The target is beta-hydroxyacyl-ACP dehydratase from Planctomycetales.

Target sequence: MPPPLLYDLSTFDENSPLFDIEAIRQINPQRFEMEQLTAVLHVDTELNGVVGYKDITENEFWARGHMPGYPIMPGVVICEAMAQLAGFFARKFDLLGGDYIGFGGMDKVRFRAPVYPNSRLFLMAQCVSIRARKLATFQFQGIVNGEMVASGEMIGAAINRL

Starting minibinder sequence: SKEDMDEFLDLSFDSMKRMAQEILSSPNATPEEKKEARELFDEFVDIFVEFKRNGGLGMDFEEIYKRVVKIQERLLSLLISIH

In silico complex, binder last:
């Protein structure tokens, strides 16, 4: 049974992101094949939520090999895109502090439908708890063409360079 | 007061976000005007985050107020010019 949607996507103009790729690159360190977040559409400082998307192309690094002749976005790459969205919000709005936001774990992850090239994967995350200002739990959802394709929880952890 | 500044920044966040989104969605705004709207909103977010980090400890509240009002005025001016 899919969870209720975190945000109503119809309220956002996907063609007019609040943070474009240049703004994302100023916060997120990933580059080249590891860039898995195209734009941020909305930020919610009351519930600590964020909405964005990744455009899925035929030229993704996984498309040739996952699977040959039948490209499908790997579930772990969907999770990486979610981590980049949650990490962007956590760093931009200083939720945790630290030099980096690390990927601390996942729970309740469901992949509900395949994600194909030539699609827009909407990504939504909302922080549901913060512990000791060093650990944040985010609920996340992925949506393509109005259908929830992924959901779960992930933990972000503040990491300092010692 | 700290509480007054907290409330001011919260109300300003919603107002600034809406103004920026309106400029960004406007067919009458040039790419340069849209870039400026993003930069102005980003500047406000920096102020907002800095204040919220520790309740404004060590910050000049009057200077913060003036900086925020300047951003708001520039966003409003841009909105008027593209309406």
């Amino acid at each position: 049974m899919p969870p209720p949607l975190l945000y109503d996507l119809s309220t956002f103009d996907e063609n007019s992101p609040l943070f474009d790729i240049e703004a994302i690159r100023q916060i997120n360190p990933q580059r080249f094949e590891m860039e898995q977040l195209t734009a941020v559409l909305h930020v919610d400082t009351e519930l600590n939520g964020v909405v964005g998307y990744k455009d899925i192309t035929e030229n993704e690094f996984w498309a040739r090999g996952h699977m040959p002749g039948y490209p499908i976005m790997p579930g772990v790459v969907i999770c990486e895109a979610m981590a980049q969205l949650a990490g962007f919000f956590a760093r931009k709005f200083d939720l945790l502090g630290g030099d980096y936001i690390g990927f601390g774990g996942m729970d309740k992850v469901r992949f509900r439908a395949p994600v194909y090239p030539n699609s827009r994967l909407f990504l939504m995350a909302q922080c549901v708890s913060i512990r000791a200002r060093k650990l944040a739990t985010f609920q996340f959802q992925g949506i393509v063409n109005g259908e929830m394709v992924a959901s779960g929880e992930m933990i972000g952890a503040a990491i300092n360079r010692l | 007061s700290k509480e007054d500044m907290d409330e001011f920044l919260d109300l300003s966040f919603d107002s600034m976000k809406r103004m920026a989104q309106e400029i960004l969605s406007s067919p009458n705004a040039t790419p340069e005007e849209k870039k400026e709207a993003r930069e102005l909103f980003d500047e406000f977010v920096d102020i907002f985050v800095e204040f919220k980090r520790n309740g404004g400890l060590g910050m000049d509240f009057e200077e913060i107020y003036k900086r925020v009002v300047k951003i708001q005025e520039r966003l409003l001016s841009l909105l008027i010019s593209i309406h």

All structures here are computer models, and all effects on binding are predicted from them rather than measured.

## Mutant 1: S25D

Problem: In the computational model, does the binder substitution S25D tighten or loosen the complex?

Solution: It loosens the modelled complex. S25, in the binder's first helix, hydrogen-bonds to target D13, whereas the mutant has no reliable docked position. Placing one carboxylate beside another probably turns attraction into repulsion. The starting design remains the baseline.

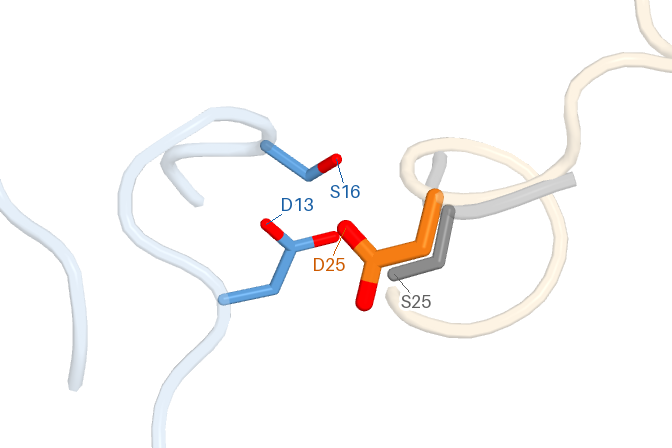
S25D overlaid on the baseline pose near target D13 and S16, with the old side chain gray, the new one orange and target residues blue. The close-ups each come from a single predicted structure, whose polar contacts are dashed; the text counts only contacts that most of the models share.

## Mutant 2: Q21Y

Problem: Is Q21Y, in the first helix, a neutral change for predicted binding?

Solution: No, it is predicted to be detrimental. Binder Q21 rests against target L18, and with tyrosine there the model cannot place the binder with confidence. The rigid ring may be too bulky for a spot that accommodates a slender amide. Q21 stays.

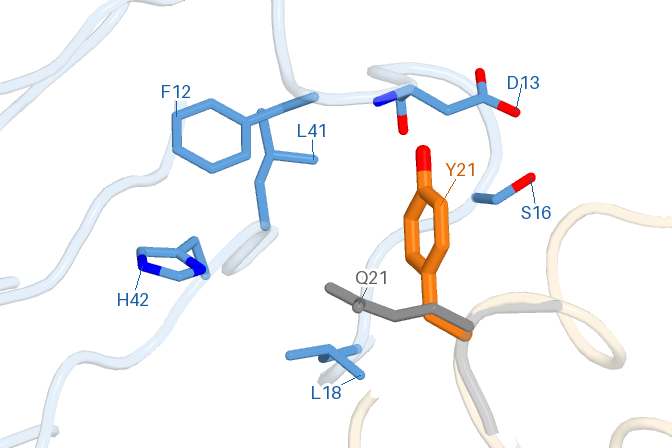
Q21Y overlaid on the baseline pose, with target F12, D13, S16, L18, L41 and H42.

## Mutant 3: F13L

Problem: Imagine a binder that differs from the baseline only by F13L. How would its predicted affinity compare?

Solution: Its predicted affinity is lower. F13, in the first helix, lies against target V43, T45 and F93, while the mutant's placement is uncertain. Leucine is also hydrophobic, but probably cannot cover this patch as a broad, flat ring does. F13 is kept.

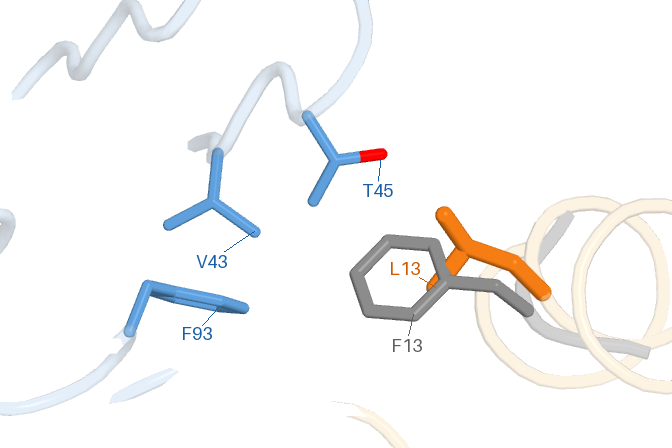
F13L overlaid on the baseline pose, with target V43, T45 and F93.

## Mutant 4: D46E

Problem: Is modelled binding preserved in the D46E mutant?

Solution: No, predicted binding is reduced. D46, in the binder's second helix, forms a salt bridge with target K92. Glutamate keeps the charge and adds only a methylene, yet no dependable pose emerges, so the contacts leave the loss unexplained. The substitution is dropped.

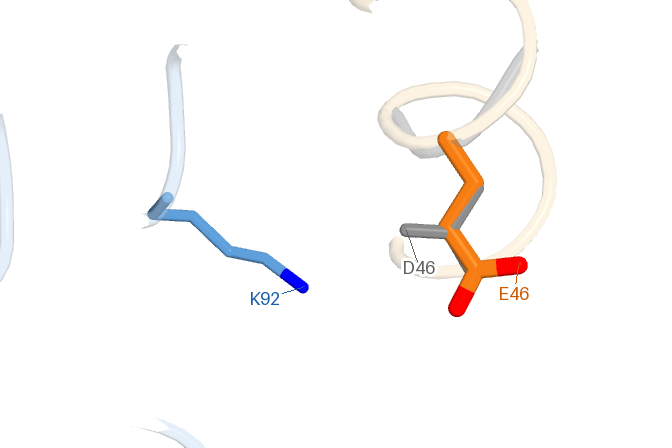
D46E overlaid on the baseline pose beside target K92.

## Mutant 5: V49I

Problem: With V49I, is the binder expected to become less sticky toward the target?

Solution: Yes, it is predicted to be less sticky. V49, in the second helix, sits against target F93, and the mutant does not settle into a trustworthy arrangement. There may be little room for an extra carbon beside that ring. Valine stays.

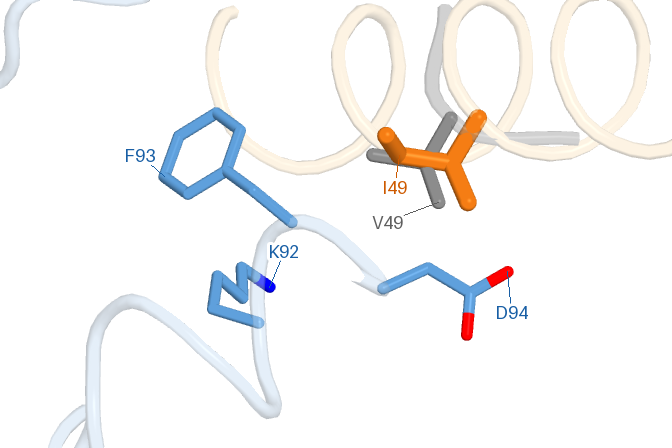
V49I with target K92, F93 and D94.

## Mutant 6: V45A

Problem: Tighter or looser predicted binding after V45A?

Solution: Looser, the model predicts. Binder V45, in the second helix, nestles against target K92 and F93; with alanine, the docking becomes uncertain. A lone methyl group probably leaves a gap beside the aromatic ring and the lysine's hydrocarbon stem. The baseline is still the starting design.

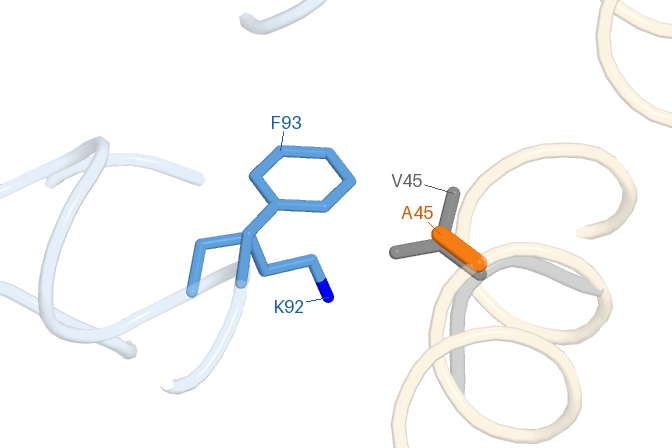
V45A with target K92 and F93.

## Mutant 7: H83R

Problem: Does H83R, at the binder's C-terminus, tighten or loosen the modelled complex?

Solution: It tightens the modelled complex. Neither histidine nor arginine makes lasting contact with the target from this loop position, so the contacts do not explain the gain. H83R is carried into the baseline.

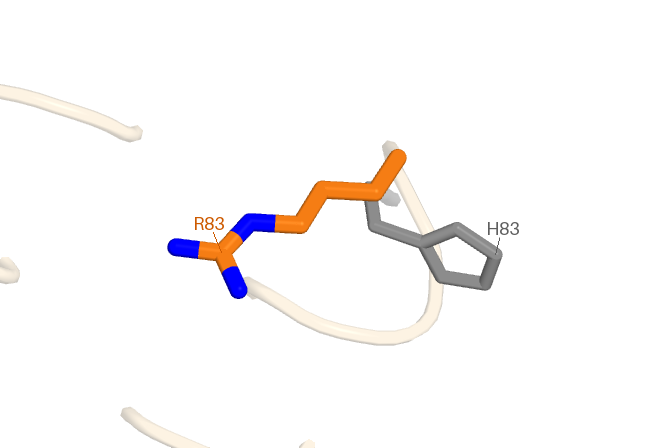
H83R, with no target residue close enough to be drawn.

## Mutant 8: R53H

Problem: Is R53H neutral as far as predicted binding goes?

Solution: Yes, it is about neutral in the model. R53, in the second helix, forms a salt bridge with target D94. Histidine instead hydrogen-bonds to D94 and leans against it, which apparently compensates for the lost charge pair. With no gain, the baseline keeps R53.

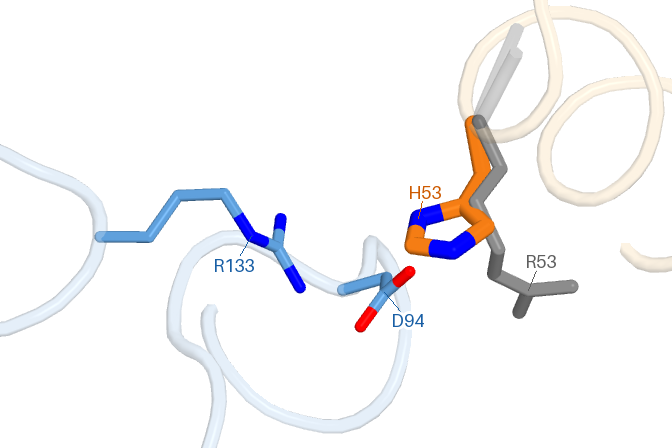
R53H with target D94 and R133.

## Mutant 9: V45I

Problem: Suppose the binder differs from the baseline only by V45I. How does its computed affinity compare?

Solution: Its computed affinity is higher. Isoleucine keeps valine's contacts with target K92 and F93 and also reaches target F19. Together with the alanine result, this suggests that the site rewards fuller hydrophobic packing. The salt bridge from binder D46 to target K92 disappears, so it seems dispensable. V45I joins H83R in the baseline.

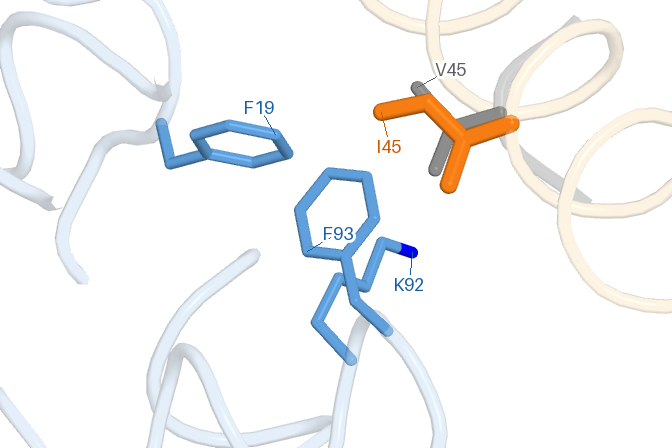
V45I with target F19, K92 and F93.

## Mutant 10: R38E

Problem: Does the R38E mutant preserve predicted binding?

Solution: No, predicted binding falls sharply. From the second helix, R38 donates a hydrogen bond to the backbone of target P17. Glutamate cannot do so, and it brings a negative charge close to target D20; both effects probably hurt. Binder Q21 gains a hydrogen bond to the backbone of target L41, but this does not offset the loss. R38 stays.

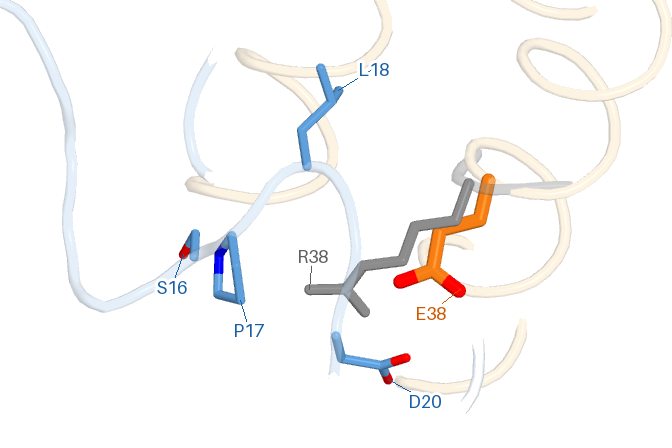
R38E with target S16, P17, L18 and D20.

## Mutant 11: K17Q

Problem: Does K17Q make the binder less sticky toward the target in the model?

Solution: No, it is predicted to become much stickier. K17, in the first helix, touches target L18 and H42 and hydrogen-bonds to the backbone of target V43. Glutamine retains all this, packs against V43 and adds a hydrogen bond to H42. Nearby, binder Q21 gains hydrogen bonds to target H42 and the backbone of target L41.

An amide can both donate and accept hydrogen bonds, which probably suits this target strand better than lysine's charged tip. The gain comes even though binder I45 loses touch with target F19. K17Q enters the baseline alongside V45I and H83R.

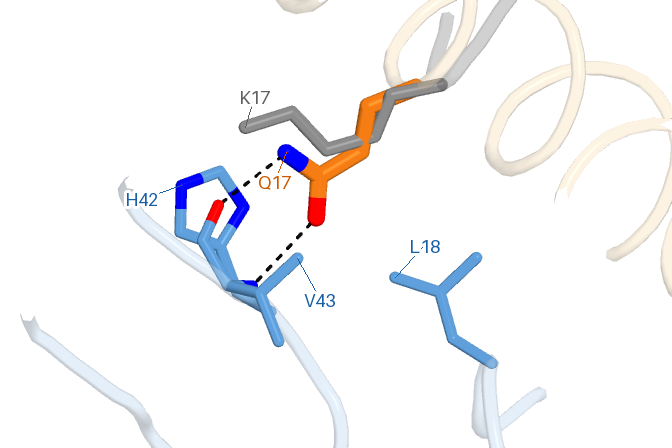
K17Q with target L18, H42 and V43.

## Mutant 12: D42N

Problem: Is the modelled binding tighter or looser after D42N?

Solution: Neither, really; the prediction is about the same. Binder D42, in the second helix, forms a salt bridge with target K92, and asparagine replaces it with a hydrogen bond. A polar partner seems sufficient here, with or without a charge. The baseline retains D42.

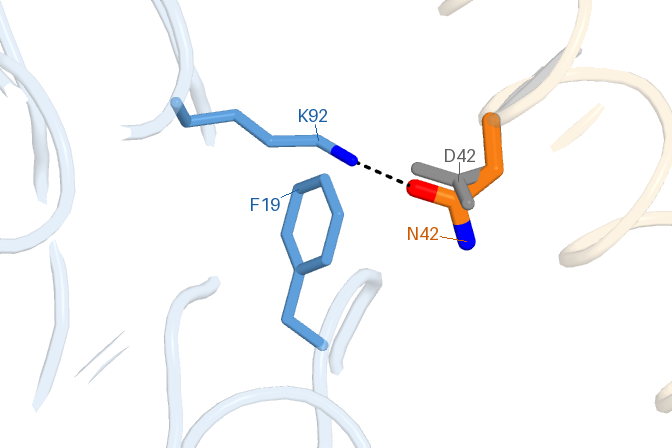
D42N with target F19 and K92.

## Mutant 13: I80K

Problem: In the model, does I80K tighten or loosen the complex?

Solution: Neither; the modelled complex is about as tight as before. Position 80 lies in the binder's third helix, where neither side chain engages the target consistently. That probably explains why trading a hydrophobic residue for a charged one matters so little. The substitution is not adopted.

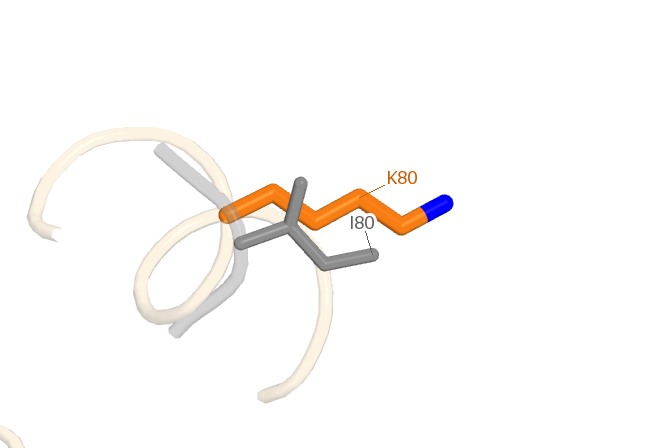
I80K, with no target residue near enough to be shown.

## Mutant 14: Q21E

Problem: Is Q21E a neutral substitution for computed binding?

Solution: No, it is computed to be detrimental. Glutamate keeps the contact with target L18 and the hydrogen bond to target H42, but loses the bond to the backbone of target L41. The likely reason is that a carboxylate lacks the amide's NH₂ donor for a backbone carbonyl. Binder I45 regains target F19 without rescuing the mutant, and Q21 stays.

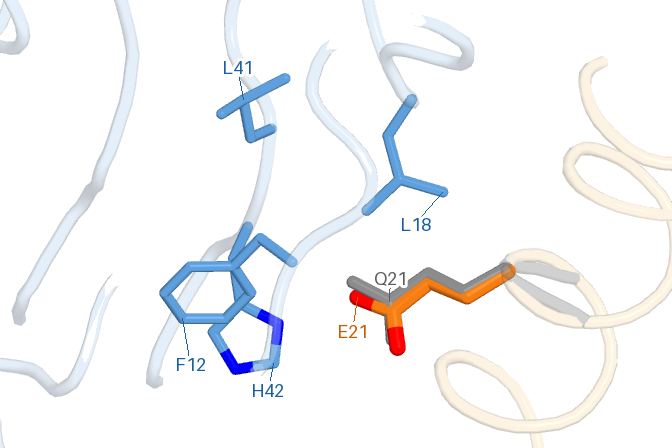
Q21E with target F12, L18, L41 and H42.

## Mutant 15: Q17S

Problem: Picture the baseline with Q17S as its only change. How would the expected affinity compare?

Solution: The expected affinity is far lower. Binder Q17 fits against target L18, H42 and V43, hydrogen-bonding to H42 and the V43 backbone. Serine merely grazes L18. Although polar, it appears too short to span a gap that both lysine and glutamine can cross. Q17 is kept.

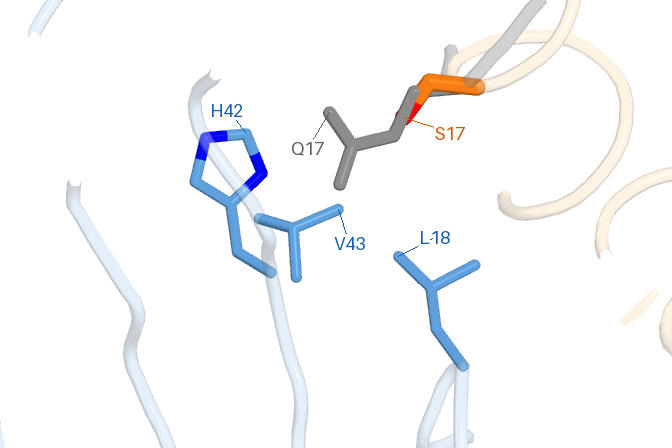
Q17S with target L18, H42 and V43.

## Mutant 16: F13Y

Problem: Is predicted binding preserved with F13Y?

Solution: No, predicted binding is reduced. Tyrosine still lies against target V43, T45 and F93, but contacts shift elsewhere. Binder Q17 loses its hydrogen bond to target H42 and its packing against V43, and binder Q21 leaves target L18.

Binder F41 and I45 gain contact with target F19, as does binder V49 with target D94, without making up the difference. The added hydroxyl may nudge the first helix out of its preferred position. F13 stays.

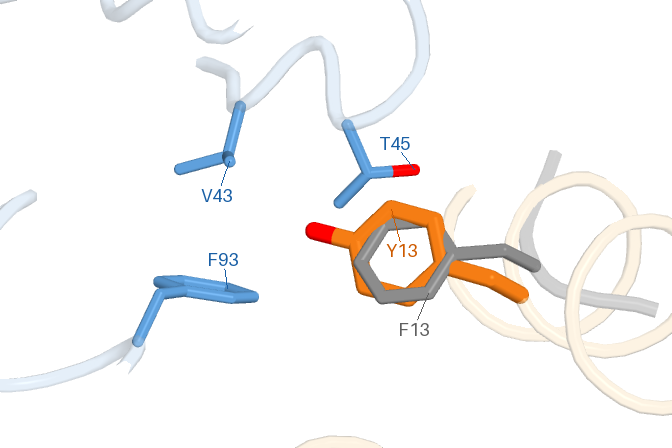
F13Y with target V43, T45 and F93.

## What the predictions favor

The best design carries K17Q, V45I and H83R. It has a confidently modelled interface and is predicted to bind far better than the starting design.

Final sequence: SKEDMDEFLDLSFDSMQRMAQEILSSPNATPEEKKEARELFDEFIDIFVEFKRNGGLGMDFEEIYKRVVKIQERLLSLLISIR

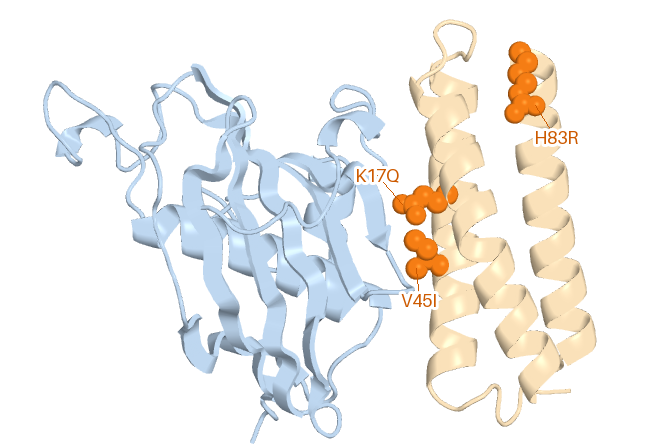
The whole final complex, with the target pale blue, the binder pale orange and the side chains that differ from the start as orange spheres.

Along the target strand from L41 to V43, the predictions favor glutamine at binder positions 17 and 21, probably because neutral amides have both the reach and the hydrogen-bonding groups to engage it. Serine or lysine at 17, and glutamate or tyrosine at 21, fare worse.

Around target F93, they favor closely fitted hydrophobic side chains on the binder: phenylalanine at 13 over leucine or tyrosine, isoleucine at 45 over smaller residues, and valine at 49 over isoleucine. Binder L24 and F41 against target L18, and binder F48 against target T45, extend the packing, though none is tested by substitution.

Among the binder's polar contacts, the models favor serine at 25 facing target D13 and arginine at 38 facing the backbone of target P17. Acidic residues are best avoided at both positions, which lie near target aspartates. Binder positions 42 and 53 are more forgiving, with a hydrogen bond to target K92 or D94, respectively, serving about as well as a salt bridge. Aspartate over glutamate at 46 and arginine over histidine at 83 are also predicted preferences, though the contacts explain neither.